Client: The target is a bacterial metalloregulator, a transcription factor of the ArsR/SmtB family. The site is largely helical, and my binder is a nanobody.

Target sequence: MVNYLAGLDAVFLALADPTRRGMIERLSRGPATVGELGRPFAMTKPAITKHVRTLEQVGLVRRERIGRIHRCTLAPEAMRDAEEWIERHRRFWKSSLDRLTRHVESGDKLTLALTEERDE

Starting nanobody: QVQLVESGGGSVQAGGSLRLSCAASGQIDDNYNLGWFRQAPGKEREGVAALLTALGAAYYADSVKGRFTVSLDNAKNTVYLQMNSLKPEDTALYYCAALDVRLNGFPIEENFQYWGQGTQVTVSA

This is the structural model for those sequences.
């Protein structure tokens, strides 16, 4: 198994593209075909398909059959992993700044230590 | 449907190198994530490397990062695992695997549908 951090790298790399972020935004409102996902963009069908395939390869998008039609849906597991990483670091910085603010006159200079991420 | 056959395993002393090959019977394209897994005696199978072809990126287990390189030769329809600076801990049966991303692309072991039979790598101290 490729480890969790390698999967996270893949997700962030996939999201570093505005076309793919636009597709994610559209899918947050419900399932869509590849054609529907491509409609807002001035791109060839092969180019649209490549973007969708990239999202599939990192596990952000899956296809499901609804009747005779294949539609893309968001796969929440990979997105949640990215959200958790961002939230963990946001909590860390907020918590560290609060501790630094309270102790700045105490001379506690370079002992900012990582603390438990659960206590936000 | 894809069939996978590994080769290139063998015995080597620590610090040595080996290159594993995985020949595929079907065309490997952007519909597949490609992976190498290994199983040491008495241990669970673990992922070693993954190649996400549409994204154009390769990913590695921490234990092999910097020592192993995965690649694909489209003309030969063959996946390679170059293993350098081998350690006794790398001793295992190595499997090539492929995952059809249209089904579920997340590159964890349970999503890989096609597996080779494995090739043995033994690294002596």
């Amino acid at each position: 198994m490729v480890n969790y951090l390698a999967g996270l790298d893949a997700v962030f790399l996939a999201l570093a593209d505005p076309t793919r972020r636009g597709m994610i935004e559209r899918l947050s409102r419900g399932p869509a075909t590849v054609g529907e996902l491509g409609r807002p963009f001035a791109m060839t069908k092969p180019a649209i398909t490549k973007h969708v395939r990239t999202l599939e390869q990192v596990g952000l998008v899956r296809r499901e059959r609804i009747g005779r039609i294949h539609r893309c849906t968001l796969a929440p597991e990979a997105m949640r992993d990215a959200e958790e990483w961002i939230e963990r670091h946001r909590r860390f910085w907020k918590s560290s700044l609060d501790r630094l603010t309270r102790h700045v006159e105490s001379g506690d200079k370079l002992t900012l230590a990582l603390t438990e991420e659960r206590d936000e | 449907q894809v069939q996978l056959v590994e080769s290139g395993g063998g015995s080597v002393q620590a610090g040595g190198s080996l290159r594993l090959s995985c020949a595929a019977s079907g065309q490997i394209d952007d519909n597949y994530n490609l992976g190498w897994f290994r199983q040491a005696p008495g241990k669970e199978r673990e992922g070693v490397a993954a190649l996400l072809t549409a994204l154009g990126a390769a990913y590695y287990a921490d234990s092999v990062k910097g020592r192993f390189t995965v690649s694909l030769d489209n003309a030969k329809n063959t996946v390679y695992l170059q293993m350098n600076s081998l350690k006794p801990e790398d001793t295992a049966l190595y499997y090539c695997a492929a995952l059809d991303v249209r089904l579920n692309g997340f590159p964890i072991e349970e999503n890989f549908q096609y597996w080779g039979q494995g090739t043995q790598v033994t690294v002596s101290a």

Consultant: All structures and binding effects here are computed, not measured. Numbering runs sequentially along each chain. Mutations are in the binder, and each variant builds on the reference, the best design so far.

Client: Ile108 in CDR3 has no steady target contact. Is p.Ile108Val predicted to bind better, worse, or the same?

Consultant: About the same, so the reference stands. Valine only grazes target Val2 and Asn3.

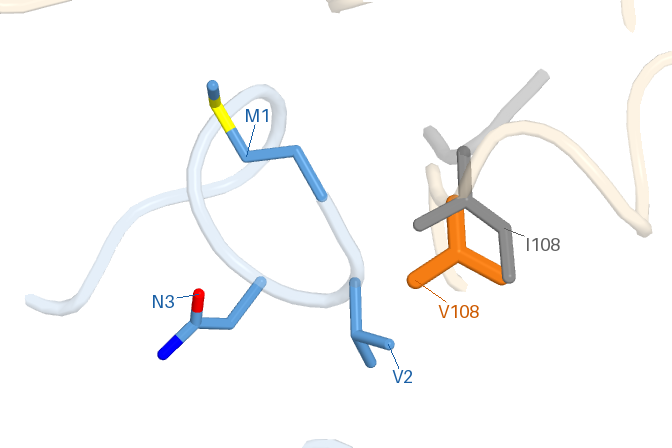
Mutation p.Ile108Val near target Val2 and Asn3, with the old side chain gray, the new orange and target residues blue. In every panel, a dashed line is a polar contact in that particular model; the text follows the consensus of the predictions, so the two can differ.

Client: Phe106 in CDR3 rests against target Ala78. Does p.Phe106Arg still hold on as well?

Consultant: Yes, and even better in the prediction; it becomes the reference. Arginine contacts target Tyr4 and Glu77 and forms a salt bridge with Asp81, so positive charge probably suits this acidic patch. Binder Arg102 also gains a backbone hydrogen bond with target Arg63.

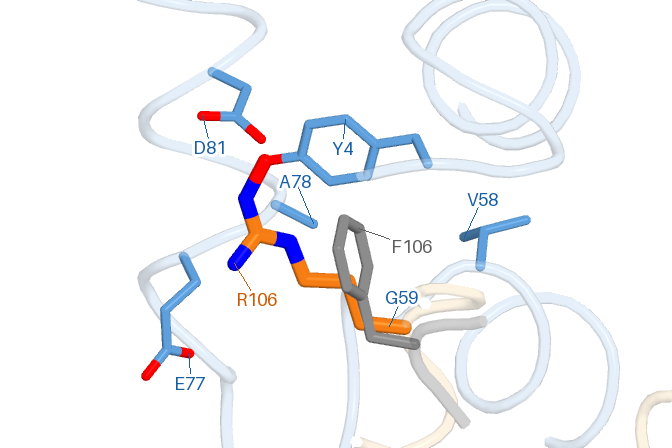
Mutation p.Phe106Arg near target Tyr4, Glu77 and Asp81.

Client: Asn33 in CDR1 hydrogen-bonds to target Gln57's backbone, and Gly105 in CDR3 skims target residues 56–59. Is p.Asn33Tyr/p.Gly105Arg going to bind worse?

Consultant: Yes, far worse by prediction, with no reliable pose. The larger side chains may crowd the interface, but neither can be singled out.

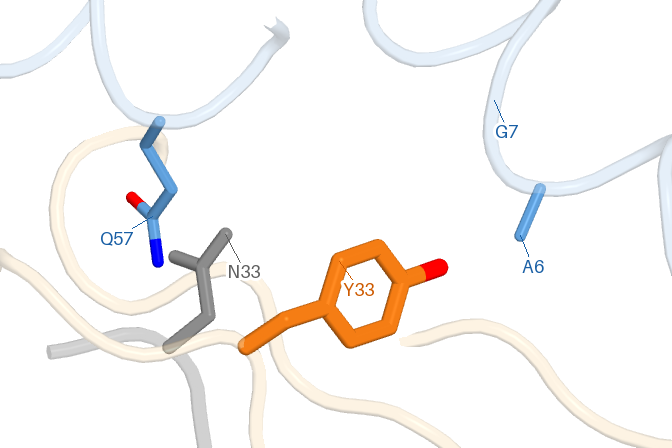
Mutation p.Asn33Tyr near target Ala6 and Gln57.

Client: Asn31 in CDR1 hydrogen-bonds to target Arg53, and Arg102 in CDR3 has that backbone bond. Is p.Asn31Asp/p.Arg102Glu an improvement or a regression?

Consultant: A predicted improvement, and both carry forward. Both acids form salt bridges with target Arg53, and Glu102 another with Arg63. Binder Asp30 also pairs with target Lys50. Matching this basic patch probably helps, though the credit cannot be divided.

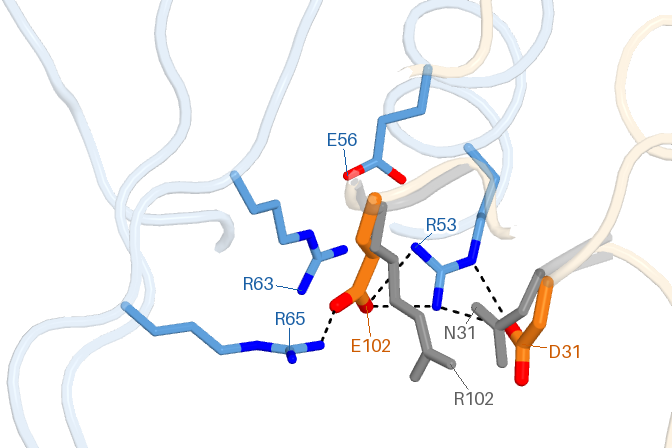
Mutations p.Asn31Asp/p.Arg102Glu near target Arg53, Arg63 and Arg65.

Client: In CDR3, Leu103 grazes target Arg62, and Ile108 lacks a steady partner. Does p.Leu103Arg/p.Ile108Thr make the binder stickier?

Consultant: No, about equally sticky as modelled, so neither is kept. Binder Thr108, Arg106 and Pro107 settle against target Tyr4, while Val101 loses target Arg53.

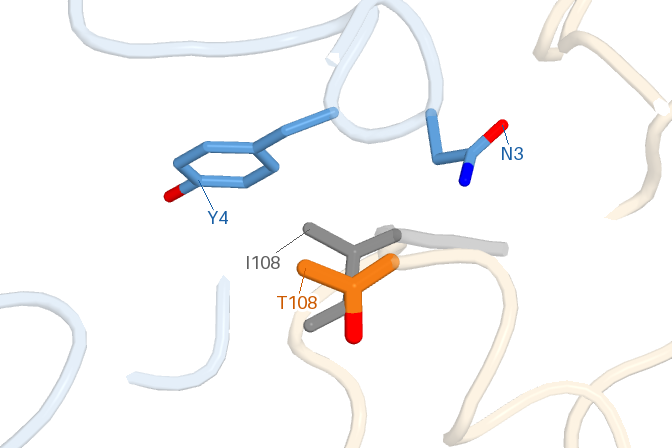
Mutation p.Ile108Thr near target Asn3 and Tyr4.

Client: Ala54 in CDR2 nestles among target Lys50, Arg53, Thr54 and Gln57. Suppose p.Ala54Lys were present. Would the binder be poorer?

Consultant: Yes, far poorer in the prediction, with no dependable placement. Lysine is probably too long, and unfavorably charged, for this tight, basic spot.

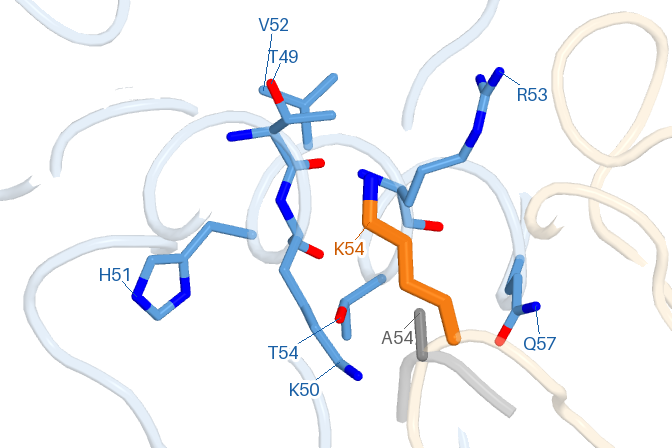
Mutation p.Ala54Lys laid onto the reference pose, near target Lys50 and Arg53.

Client: Asn104 in CDR3 only brushes target Arg62. Is p.Asn104Gly better, worse, or the same?

Consultant: Far worse, as computed, and no convincing pose emerges. The contacts don't explain it; glycine might make the loop too flexible.

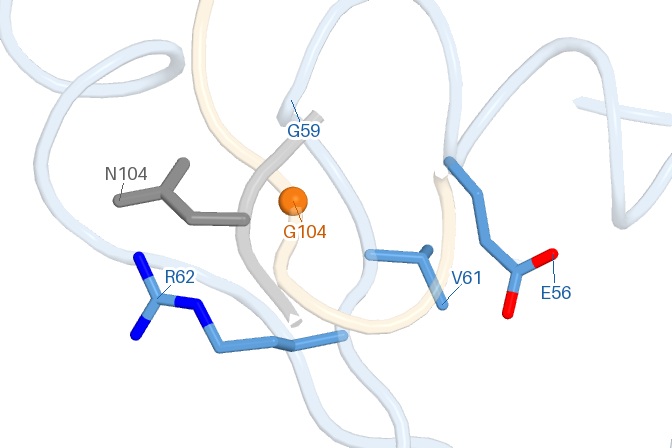
Mutation p.Asn104Gly laid onto the reference pose, near target Arg62.

Client: Binder Glu102 pairs with target Arg53 and Arg63, and binder Arg106 with target Asp81. Does p.Glu102Tyr/p.Arg106His hold on as well as before?

Consultant: No, it is predicted to hold on far less well. Tyrosine lies against target Arg63 and histidine against Ala78. Both positions lose their salt bridges, the likely cause.

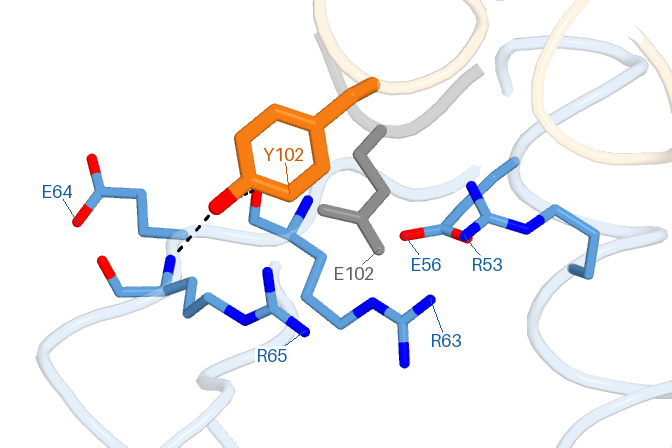
Mutation p.Glu102Tyr of the pair, near target Arg53 and Arg63.

Client: Is p.Glu102Tyr alone, replacing that same bridging glutamate, going to bind worse?

Consultant: Yes, worse by prediction. Tyrosine hydrogen-bonds to target Arg53 and touches Arg63, but cannot match their charge. The milder loss suggests that the histidine adds harm in the pair.

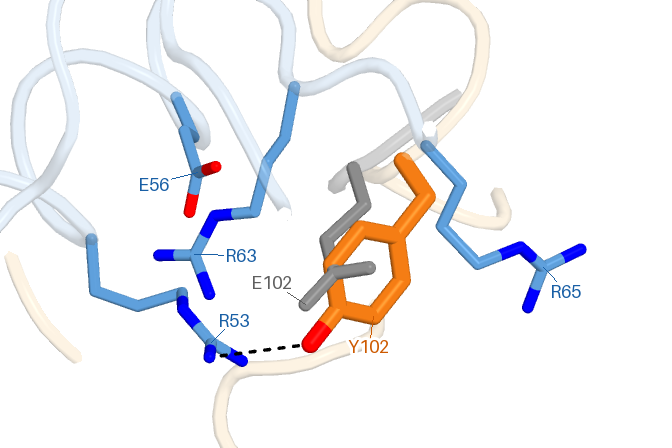
Mutation p.Glu102Tyr alone, near target Arg53 and Arg63.

Client: Binder Leu103 hardly reaches target Arg62. Is p.Leu103Arg alone an improvement or a regression?

Consultant: Neither; predicted binding is on par, so leucine stays. The new hydrogen bond to target Arg62 comes from the backbone, not the added charge.

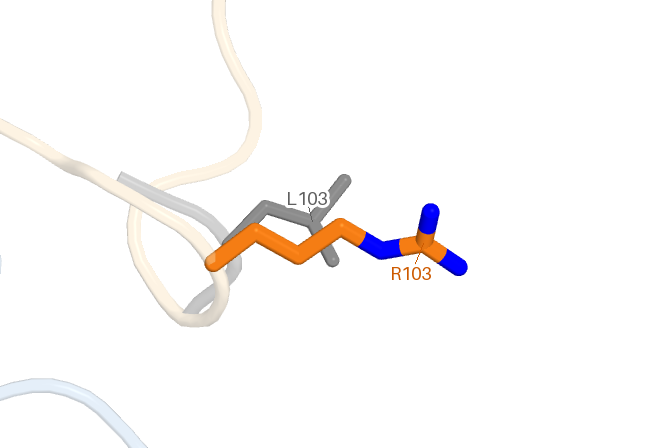
Mutation p.Leu103Arg, with no target residue close enough to draw.

Client: Leu55 in CDR2 sits against target Ala10, Leu13, Ala14 and Thr54. Does p.Leu55Tyr make the binder stickier?

Consultant: No, far less sticky as modelled, with no trustworthy pose. This mostly nonpolar hollow probably cannot accommodate tyrosine's ring and hydroxyl.

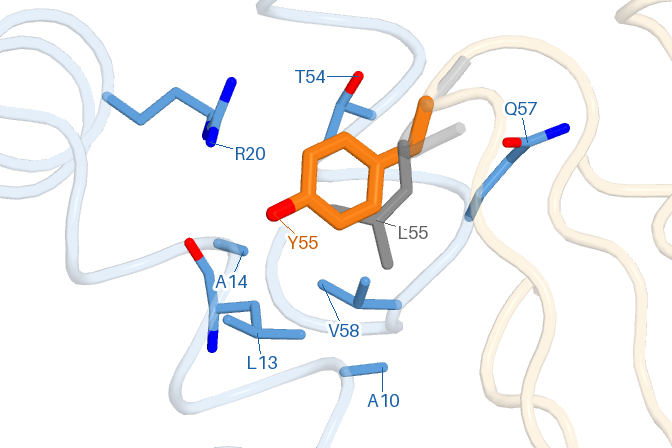
Mutation p.Leu55Tyr near target Ala10, Leu13 and Ala14.

Client: Binder Arg106 leans on target Glu77 and pairs with Asp81. Suppose p.Arg106Gly were present. Would the binder be poorer?

Consultant: Yes, a far poorer one is predicted. Glycine merely skims target residues 57–59, and binder Asp30 loses its bridge to target Lys50. Arginine's charge and reach appear to anchor the loop.

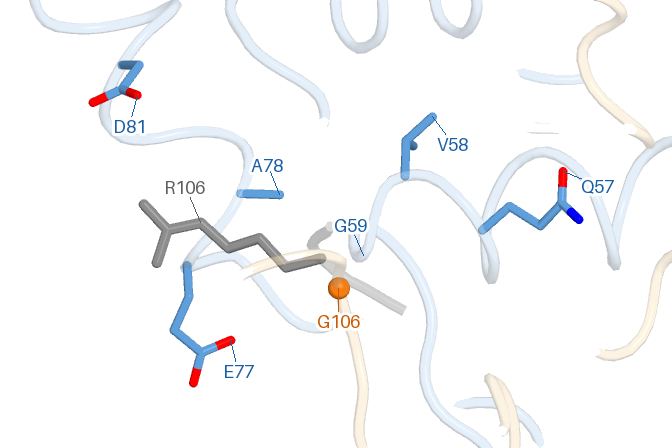
Mutation p.Arg106Gly near target Glu77 and Asp81.

Client: In CDR1, Asp30 pairs with target Lys50, and Asn33 hydrogen-bonds to target Gln57. Is p.Asp30Lys/p.Asn33Ser better, worse, or the same?

Consultant: Far worse by prediction, without a credible pose. Lysine may repel the basic patch, and serine may fall short of target Gln57; either could be responsible.

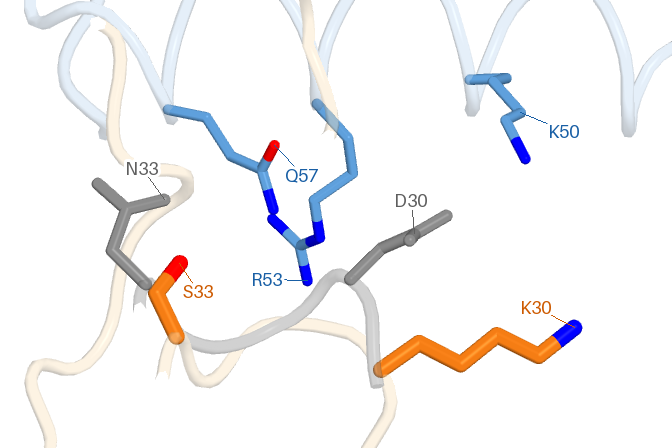
Mutations p.Asp30Lys/p.Asn33Ser laid onto the reference pose, near target Lys50, Arg53 and Gln57.

Client: Tyr59 in CDR2 lies against target Ala6 and Ala10. Does p.Tyr59Phe still hold on as well?

Consultant: Yes, and even better as computed, making it the reference. Phenylalanine keeps those contacts and adds target Asp9 and Leu13. Without the hydroxyl, the ring probably sits more snugly on this largely nonpolar surface.

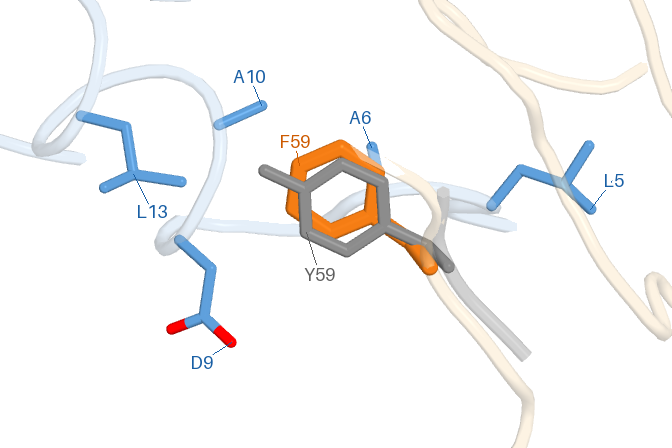
Mutation p.Tyr59Phe near target Ala6, Asp9, Ala10 and Leu13.

Client: Val101 in CDR3 touches target Arg53, Glu56 and Gln57. Is p.Val101Gln going to bind worse?

Consultant: Yes, worse in the prediction. Glutamine hydrogen-bonds to target Glu56 and Gln57 but loses Arg53. Those bonds may not repay the cost of stripping water from a flexible, polar side chain.

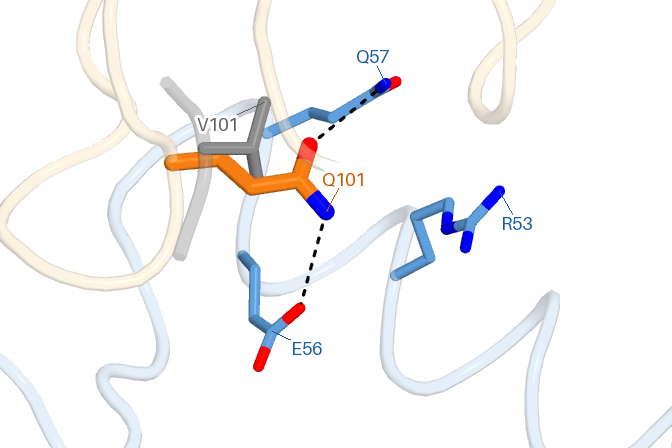
Mutation p.Val101Gln near target Arg53, Glu56 and Gln57.

Client: Binder Leu103 still just brushes target Arg62. Is p.Leu103Arg an improvement or a regression over this reference?

Consultant: Neither; it is modelled on par and not kept. Arginine also only brushes target Arg62, suggesting this side chain contributes little.

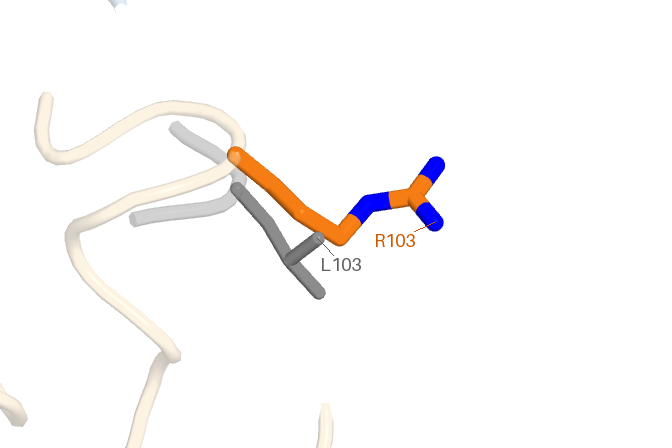
Mutation p.Leu103Arg, with no target residue within drawing range.

Client: Which design is best overall?

Consultant: The one carrying p.Asn31Asp/p.Tyr59Phe/p.Arg102Glu/p.Phe106Arg. It is predicted to bind far better than the start, with moderate confidence in its interface.

Its sequence: QVQLVESGGGSVQAGGSLRLSCAASGQIDDDYNLGWFRQAPGKEREGVAALLTALGAAFYADSVKGRFTVSLDNAKNTVYLQMNSLKPEDTALYYCAALDVELNGRPIEENFQYWGQGTQVTVSA

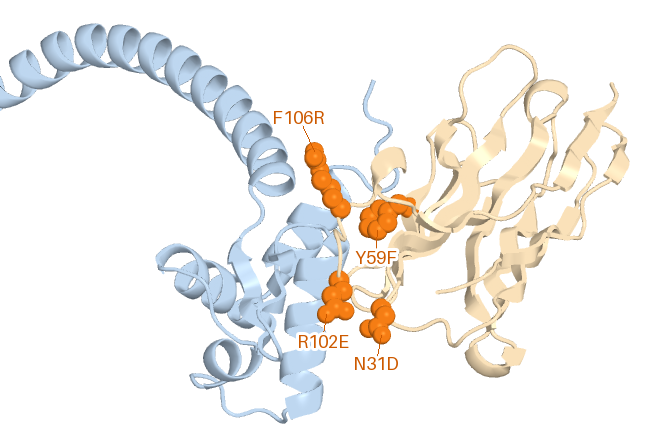
The final complex, target pale blue and binder pale orange, with mutated side chains as orange spheres.

Client: What does this target want from a binder?

Consultant: The predictions favor matched charges. Binder Asp30, Asp31 and Glu102 meet target Lys50, Arg53 and Arg65 respectively, although Glu102 pairs with Arg53 and Arg63 in earlier models. Binder Arg106 meets target Glu77 and Asp81.

They also favor a close nonpolar fit, with small Ala54, aliphatic Leu55 and Val101, and aromatic Phe59 on the binder, while its Asn33, Thr53 and CDR2 backbone hydrogen-bond to target Gln57. Binder positions 103 and 108 tolerate the mutations tried.

They disfavor extra bulk at binder positions 54 and 55, glutamine at 101, glycine at 104, and giving up the salt bridges at 102 and 106.